# Design review: a minibinder against mannose-6-phosphate isomerase

The starting design is a 63-residue minibinder that lays two helices across a loop-rich surface of mannose-6-phosphate isomerase from Pseudomonadota.

Target sequence: MPDTANAPPTTAVHPVDLAHKLTQFTDHWAPRTVAEFNGHDIMVAKIQGEYQWHRHPDTDDFFLVLKGTVEIDLPGGAMVTLHAGQLFVVPKGVEHRPRASAEAHILLIESTGTPNSGDAATAAPRRVL

Starting design: MKFEDMSREEKIEFVKAKRRFLNKELRKRLAKPEGKSPEEIAIEKELEYILGVLIRLLSRLQQ

A model of the two together, with the target as the first chain:
């Protein structure tokens, strides 16, 4: 709002520190929203083990690895390995299964308030950090 | 036997078996190419929700 610059905010505006946010929880497969962008949630999660095979009929699935290594199983025996700093976008309609042998930290981006079919982030309650 | 009465190992195996069954059901439904009714879409979303609960439960049991 144009004149809310005069409102008395009780806190300063700060950038989101992803590493700091990741210290605030320990559970796996339970993403936390850390920012919102154009109707989408930017989330972080901890994962270990094998997710179920799933696909999103109408949306792409975004994965960015922040720490550790994530493998994404794809159709036909294909697989993508993501190290820290790498990202991959699974196209809509493509079945996949994320997995991590040791705990990995990831960033996800999904539409706010509308769970996508087959995505762990959309199957979990929305948790804002 | 109620789930809460199971041993940790029994709970893990029960959850794994349930996950395999439900994921097989979801995969079959997702393979259907077109013409899904609103009811069919709702069932798929419910299966995804349940599978999400199960993988988080499995992770807690294995920690």
């Amino acid at each position: 709002m144009p004149d809310t610059a005069n409102a008395p905010p009780t806190t300063a505006v700060h950038p989101v520190d992803l590493a700091h946010k990741l210290t605030q929880f320990t559970d796996h497969w339970a993403p936390r929203t850390v920012a919102e962008f154009n109707g989408h949630d930017i989330m972080v999660a901890k994962i270990q083990g094998e997710y179920q095979w799933h696909r999103h009929p109408d949306t792409d699935d975004f994965f960015l690895v922040l720490k550790g290594t994530v493998e994404i199983d794809l159709p036909g025996g294909a697989m993508v390995t993501l190290h820290a700093g790498q990202l991959f976008v699974v196209p809509k309609g493509v079945e996949h299964r994320p997995r991590a042998s040791a705990e990995a930290h990831i960033l996800l981006i999904e539409s706010t308030g509308t769970p996508n079919s087959g995505d762990a982030a959309t199957a979990a309650p929305r948790r804002v950090l | 036997m109620k789930f809460e009465d199971m041993s940790r190992e029994e709970k893990i195996e029960f959850v794994k078996a349930k996950r395999r069954f439900l994921n097989k059901e979801l995969r079959k439904r997702l393979a259907k190419p077109e013409g899904k009714s609103p009811e069919e879409i709702a069932i798929e979303k419910e299966l995804e929700y349940i599978l999400g609960v199960l993988i988080r439960l499995l992770s807690r049991l294995q920690q």

On the first helix, binder R19, N23, R27 and L30 follow the target stretch from E50 to R55. On the second, binder L51 rests on target Q52, I55 and R56 meet target W29, and E48 and S59 hydrogen-bond to target G118 and H28, respectively.

However plausible, all structures and binding effects here are computed, not measured. Each round alters the template, meaning the best design so far.

## Round 1

Binder K36->S removes a positive charge near target R55, and I55->Q replaces a side chain resting on target W29 and Y51. Relative to the template, the pair greatly weakens the predicted association. No reliable pose emerges, perhaps because a polar amide suits that aromatic patch poorly.

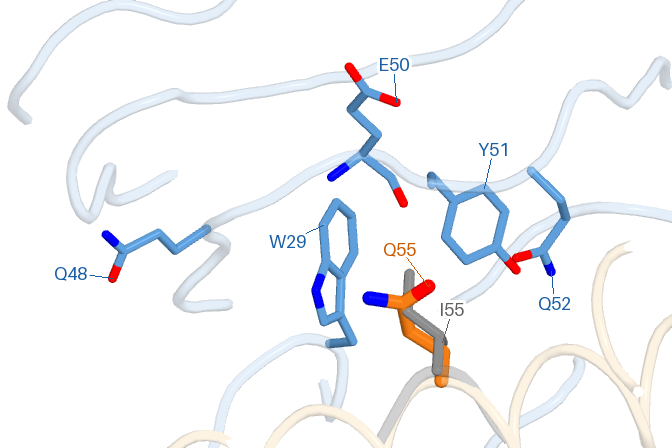
Binder I55->Q overlaid near target W29 and Y51, with the old side chain gray, the new one orange and target residues blue. These views use one predicted model apiece and draw its polar contacts as dashes; the text follows the consensus of the predictions, so the two can differ.

## Round 2

Binder L30->A trims a leucine lying against target R55, while E48->D shortens the acid that hydrogen-bonds to the target G118 backbone. The thing to know is that the modelled interaction becomes much weaker. The binder's placement is uncertain, but both shorter side chains may fall short of their partners.

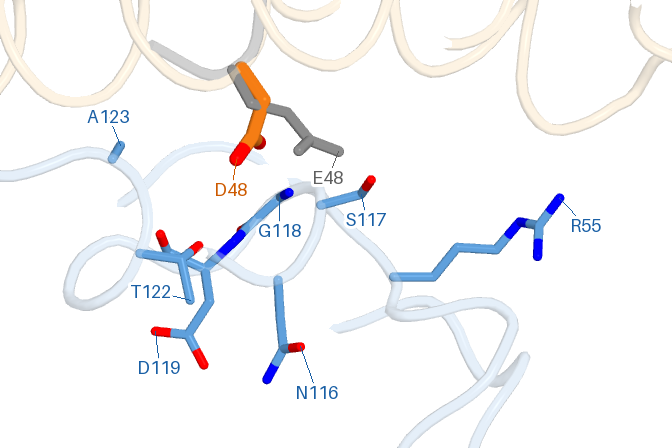
Binder E48->D overlaid near target R55 and G118.

## Round 3

Binder E48->N alters the partner of target G118, and Y49->M replaces a ring that grazes target A123. The result is likely a far looser binder than the template. Without a dependable pose, neither change can be singled out.

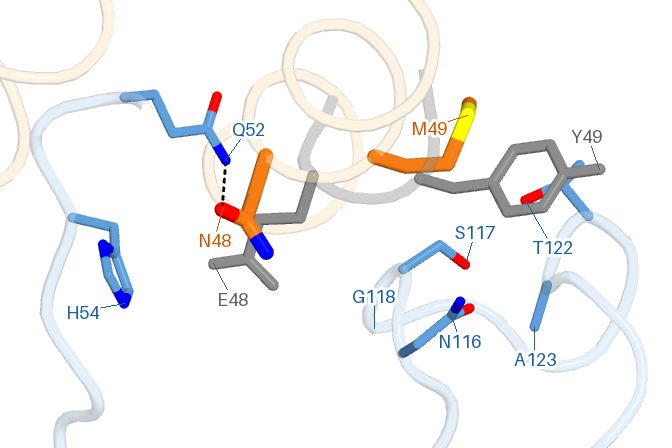
Binder E48->N and Y49->M near target G118, T122 and A123.

## Round 4

Binder Y49->L removes the ring beside target A123, and I55->Y adds one where isoleucine meets target W29 and Y51. Against the template, predicted association drops sharply. The new contacts are unresolved, though tyrosine may be too bulky for position 55.

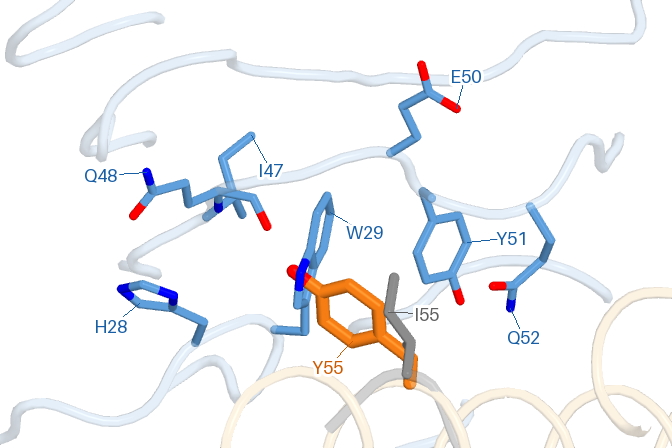
Binder I55->Y overlaid near target H28, W29 and Y51.

## Round 5

Binder R27->K replaces an arginine that lies on target W53 and forms a salt bridge with target E95. It comes with I55->Y, facing target W29 and Y51. What matters is that the computed interaction weakens greatly. No convincing pose forms, and this second loss with tyrosine fits crowding at 55, although lysine may contribute.

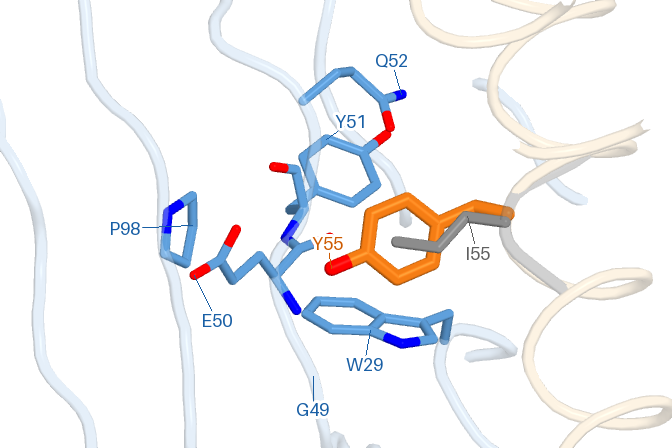
Binder I55->Y overlaid near target W29, Y51 and Q52.

## Round 6

Binder L30->P and E48->L change the residues touching target R55 and G118, respectively. Binding is expected to be far looser than the template's. The geometry is uncertain, but proline could distort the first helix, and leucine's side chain cannot hydrogen-bond.

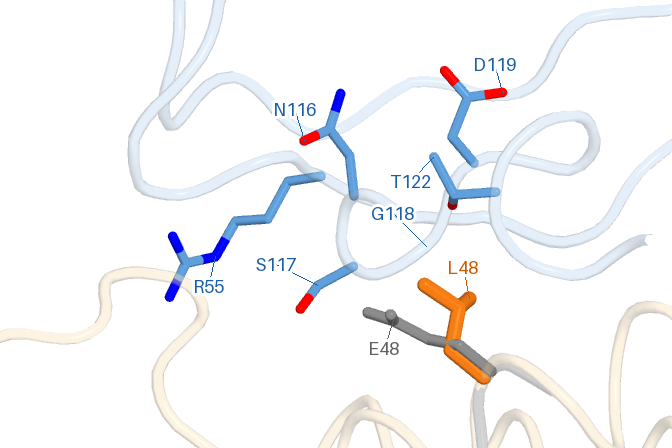
Binder E48->L overlaid near target S117 and G118.

## Round 7

Binder E48->Q neutralizes the acid at target G118, and I55->Q puts an amide opposite target W29 and Y51. Compared with the template, the modelled association is much weaker. There is no trustworthy pose, but the change shared with round 1 again suggests a cost to polarity at 55.

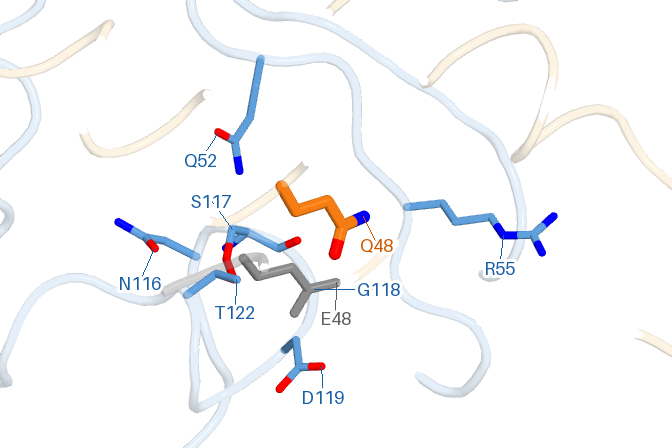
Binder E48->Q near target R55 and G118.

## Round 8

Binder R27->D reverses the charge beside target W53 and E95, while K32->R alters a loop residue that brushes target R55. The main finding is a far weaker predicted interaction. The binder finds no clear placement, plausibly because aspartate gives up the salt bridge and repels target E95.

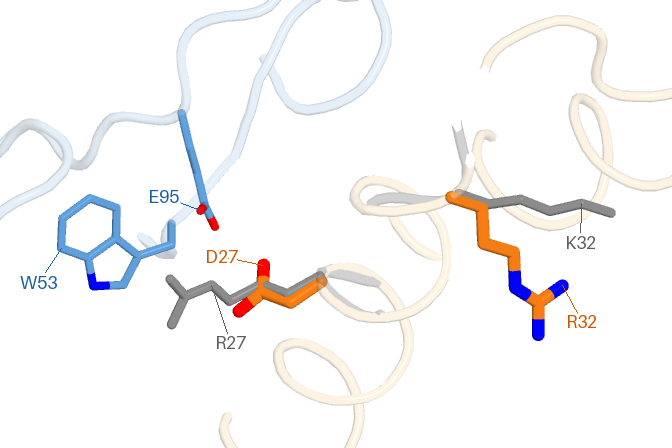
Binder R27->D and K32->R overlaid, with target W53 and E95.

## Round 9

Binder R27->E places an acid at the salt bridge to target E95, and E48->W puts a large ring at the contact with target G118. This variant likely binds far more loosely than the template. Its pose is undetermined, and charge repulsion or crowding could be responsible.

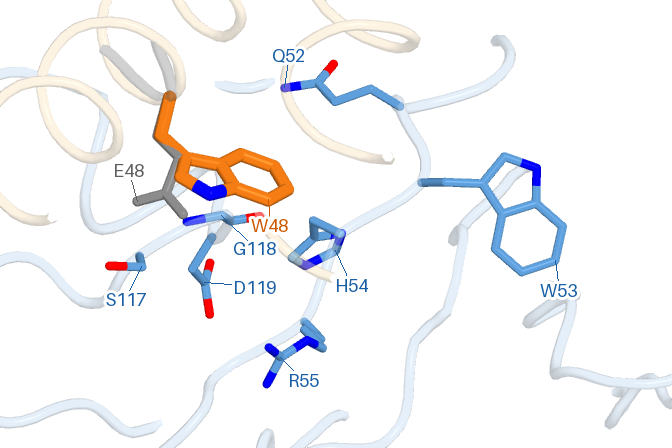
Binder E48->W overlaid near target R55 and G118.

## Round 10

Binder Y49->L changes the light contact with target A123. R56->W replaces an arginine that hydrogen-bonds to the target W29 backbone and nestles against target W29, A30 and A124. Relative to the template, predicted association falls steeply. No pose is reliable, but a rigid indole seems unlikely to reproduce arginine's reach and bonding.

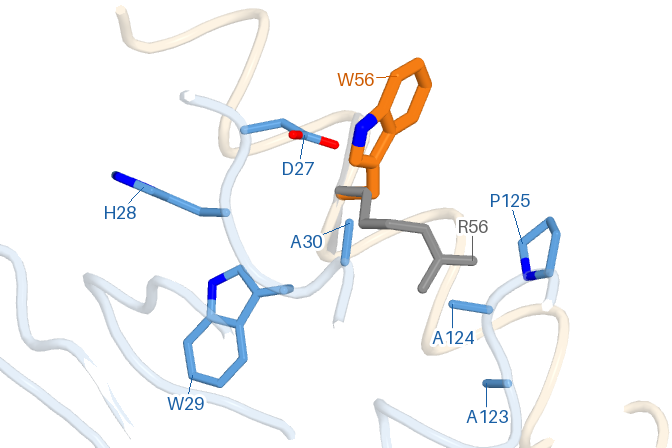
Binder R56->W overlaid near target W29, A30 and A124.

## Round 11

Binder L30->W enlarges the residue on target R55, and I41->K adds charge at a position with no lasting target contact. The point to note is a much weaker computed interaction. With no settled pose, a clash at 30 cannot be distinguished from a disturbance of the binder's fold.

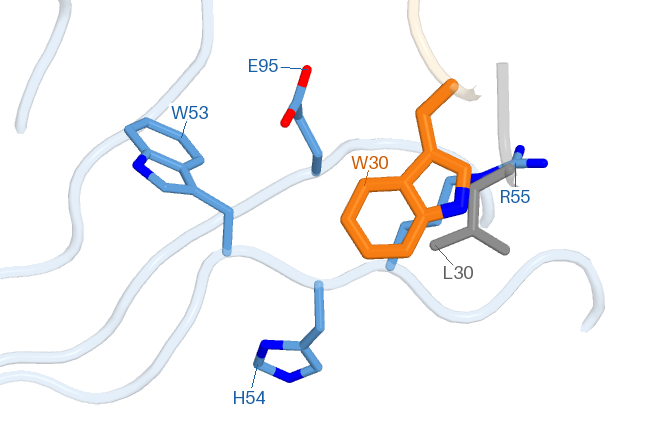
Binder L30->W near target W53, R55 and E95.

## Round 12

Binder R19->E replaces a hydrogen-bond donor to target Q52 and the target E50 backbone. L30->E makes the residue on target R55 acidic. The binder is likely far looser than the template. Its contacts are unresolved, but glutamate cannot donate as arginine does and may repel target E50.

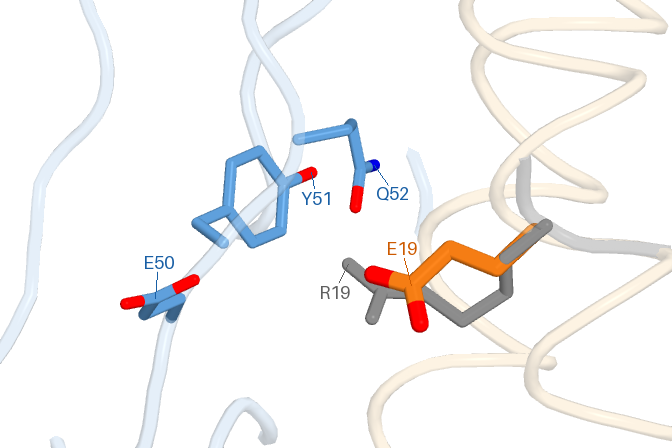
Binder R19->E overlaid near target E50 and Q52.

## Round 13

The template is still the starting design. Binder G52->D adds a side chain where glycine only skims target Q52 and A123, and I55->V trims the residue on target W29 and Y51. Together they strengthen the predicted association, and both enter the template.

Binder D52 hydrogen-bonds to target Y51 and Q52, and V55 keeps the contacts with both aromatic rings, although binder E48 no longer rests against target G118. The added hydrogen bonds are the likeliest source of the gain, but valine may contribute.

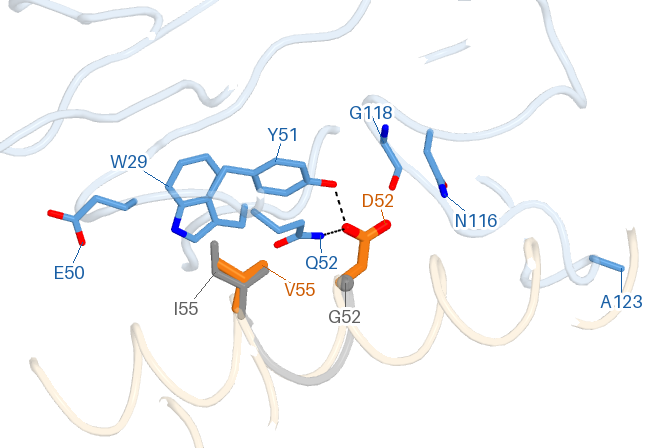
Binder G52->D and I55->V near target W29, Y51 and Q52.

## Round 14

Binder R19->M and N23->L put hydrophobic groups in place of residues that hydrogen-bond to the target backbone at E50 and W53. Binder N23 also leans on target Q52. The thing to know is that the modelled interaction weakens greatly. No credible pose remains, suggesting that one or both bonds position the first helix.

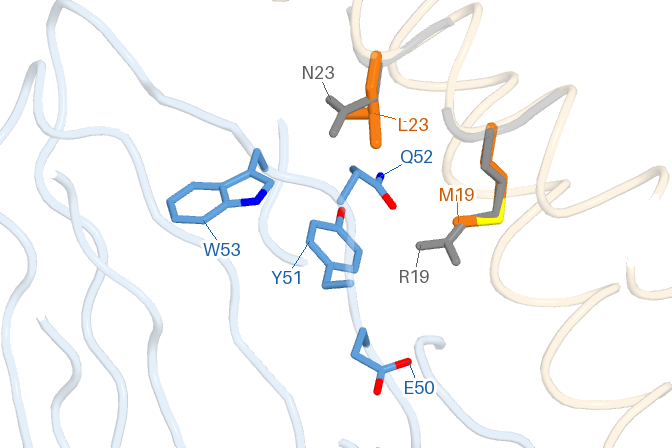
Binder R19->M and N23->L overlaid near target E50, Q52 and W53.

## Round 15

Binder Y49->E replaces a ring that now lies against target T122, and D52->N neutralizes the partner of target Y51 and Q52. The binder is likely tighter than the template, and both changes carry forward.

Binder N52 keeps both hydrogen-bond partners, while E49 has no persistent target contact. An amide can both donate and accept, and may be cheaper to bury than an acid, but the contacts alone do not explain the gain.

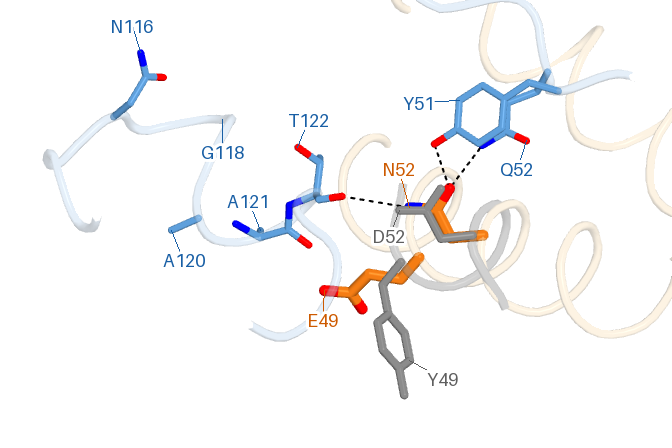
Binder Y49->E and D52->N near target Y51, Q52 and T122.

## Round 16

Binder E49->Y restores tyrosine at a position now free of steady contact, and N52->G removes the side chain bonded to target Y51 and Q52. Relative to the template, predicted association is much weaker.

Binder Y49 only brushes target T122 and A123, G52 grazes target Q52 and A123, and R27 loses its packing against target E95. With V55 retained, this points to the hydrogen bonds from 52, although position 49 is not separately tested.

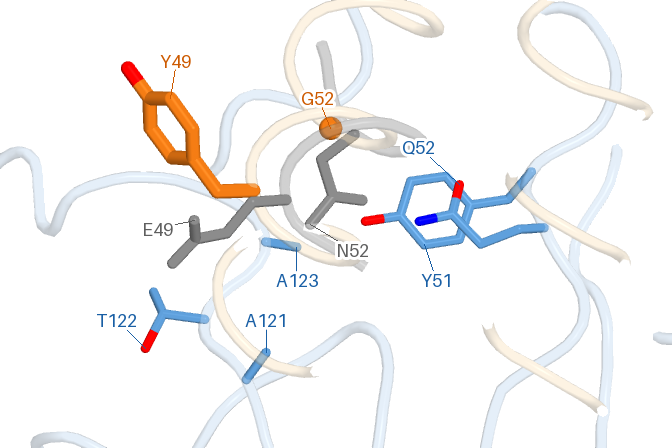
Binder E49->Y and N52->G near target Y51, Q52 and A123.

## Round 17

Binder K45->E reverses a charge at the fringe of target T122, and V55->Q replaces the valine on target W29 and Y51. The upshot is a far weaker predicted interaction. The pose is unreliable, as in every variant with glutamine at 55, which suggests that this patch needs a nonpolar partner.

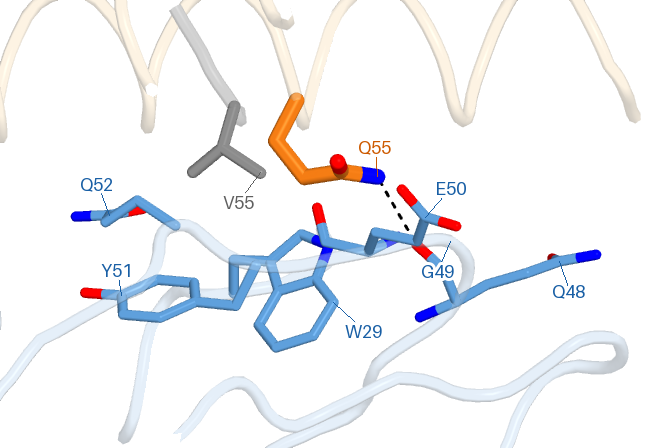
Binder V55->Q near target W29 and Y51.

## The resulting design

The best design comes from round 15. It carries Y49->E, G52->N and I55->V, and is predicted to bind far better than the start.

Final sequence: MKFEDMSREEKIEFVKAKRRFLNKELRKRLAKPEGKSPEEIAIEKELEEILNVLVRLLSRLQQ

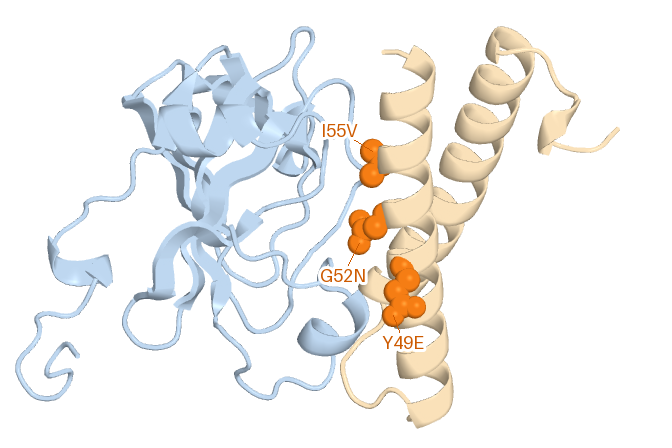
The final complex, with the target pale blue, the binder pale orange and side chains that differ from the start as orange spheres.

## What this target wants

On the second helix, the predictions favor a short hydrogen-bonding side chain at binder 52, facing target Y51 and Q52, and a compact aliphatic one at 55, against target W29 and Y51. Around them, binder L51 covers target Q52, S59 and Q63 hydrogen-bond to target H28, and R56 bonds to the target W29 backbone despite the like charge of nearby target R127.

On the first helix, they favor keeping binder R19 and N23 as polar partners for the target backbone, R27 against target W53 and E95, and L30 against target R55. Binder 49 appears not to need a target contact.

The predictions argue against acids at binder 19 or 27, glycine at 52, glutamine or tyrosine at 55, and tryptophan at 56. Every replacement of binder L30 or E48 also fares poorly, although E48 is not among the final contacts. Because all changes come in pairs, these single-position preferences remain inferences.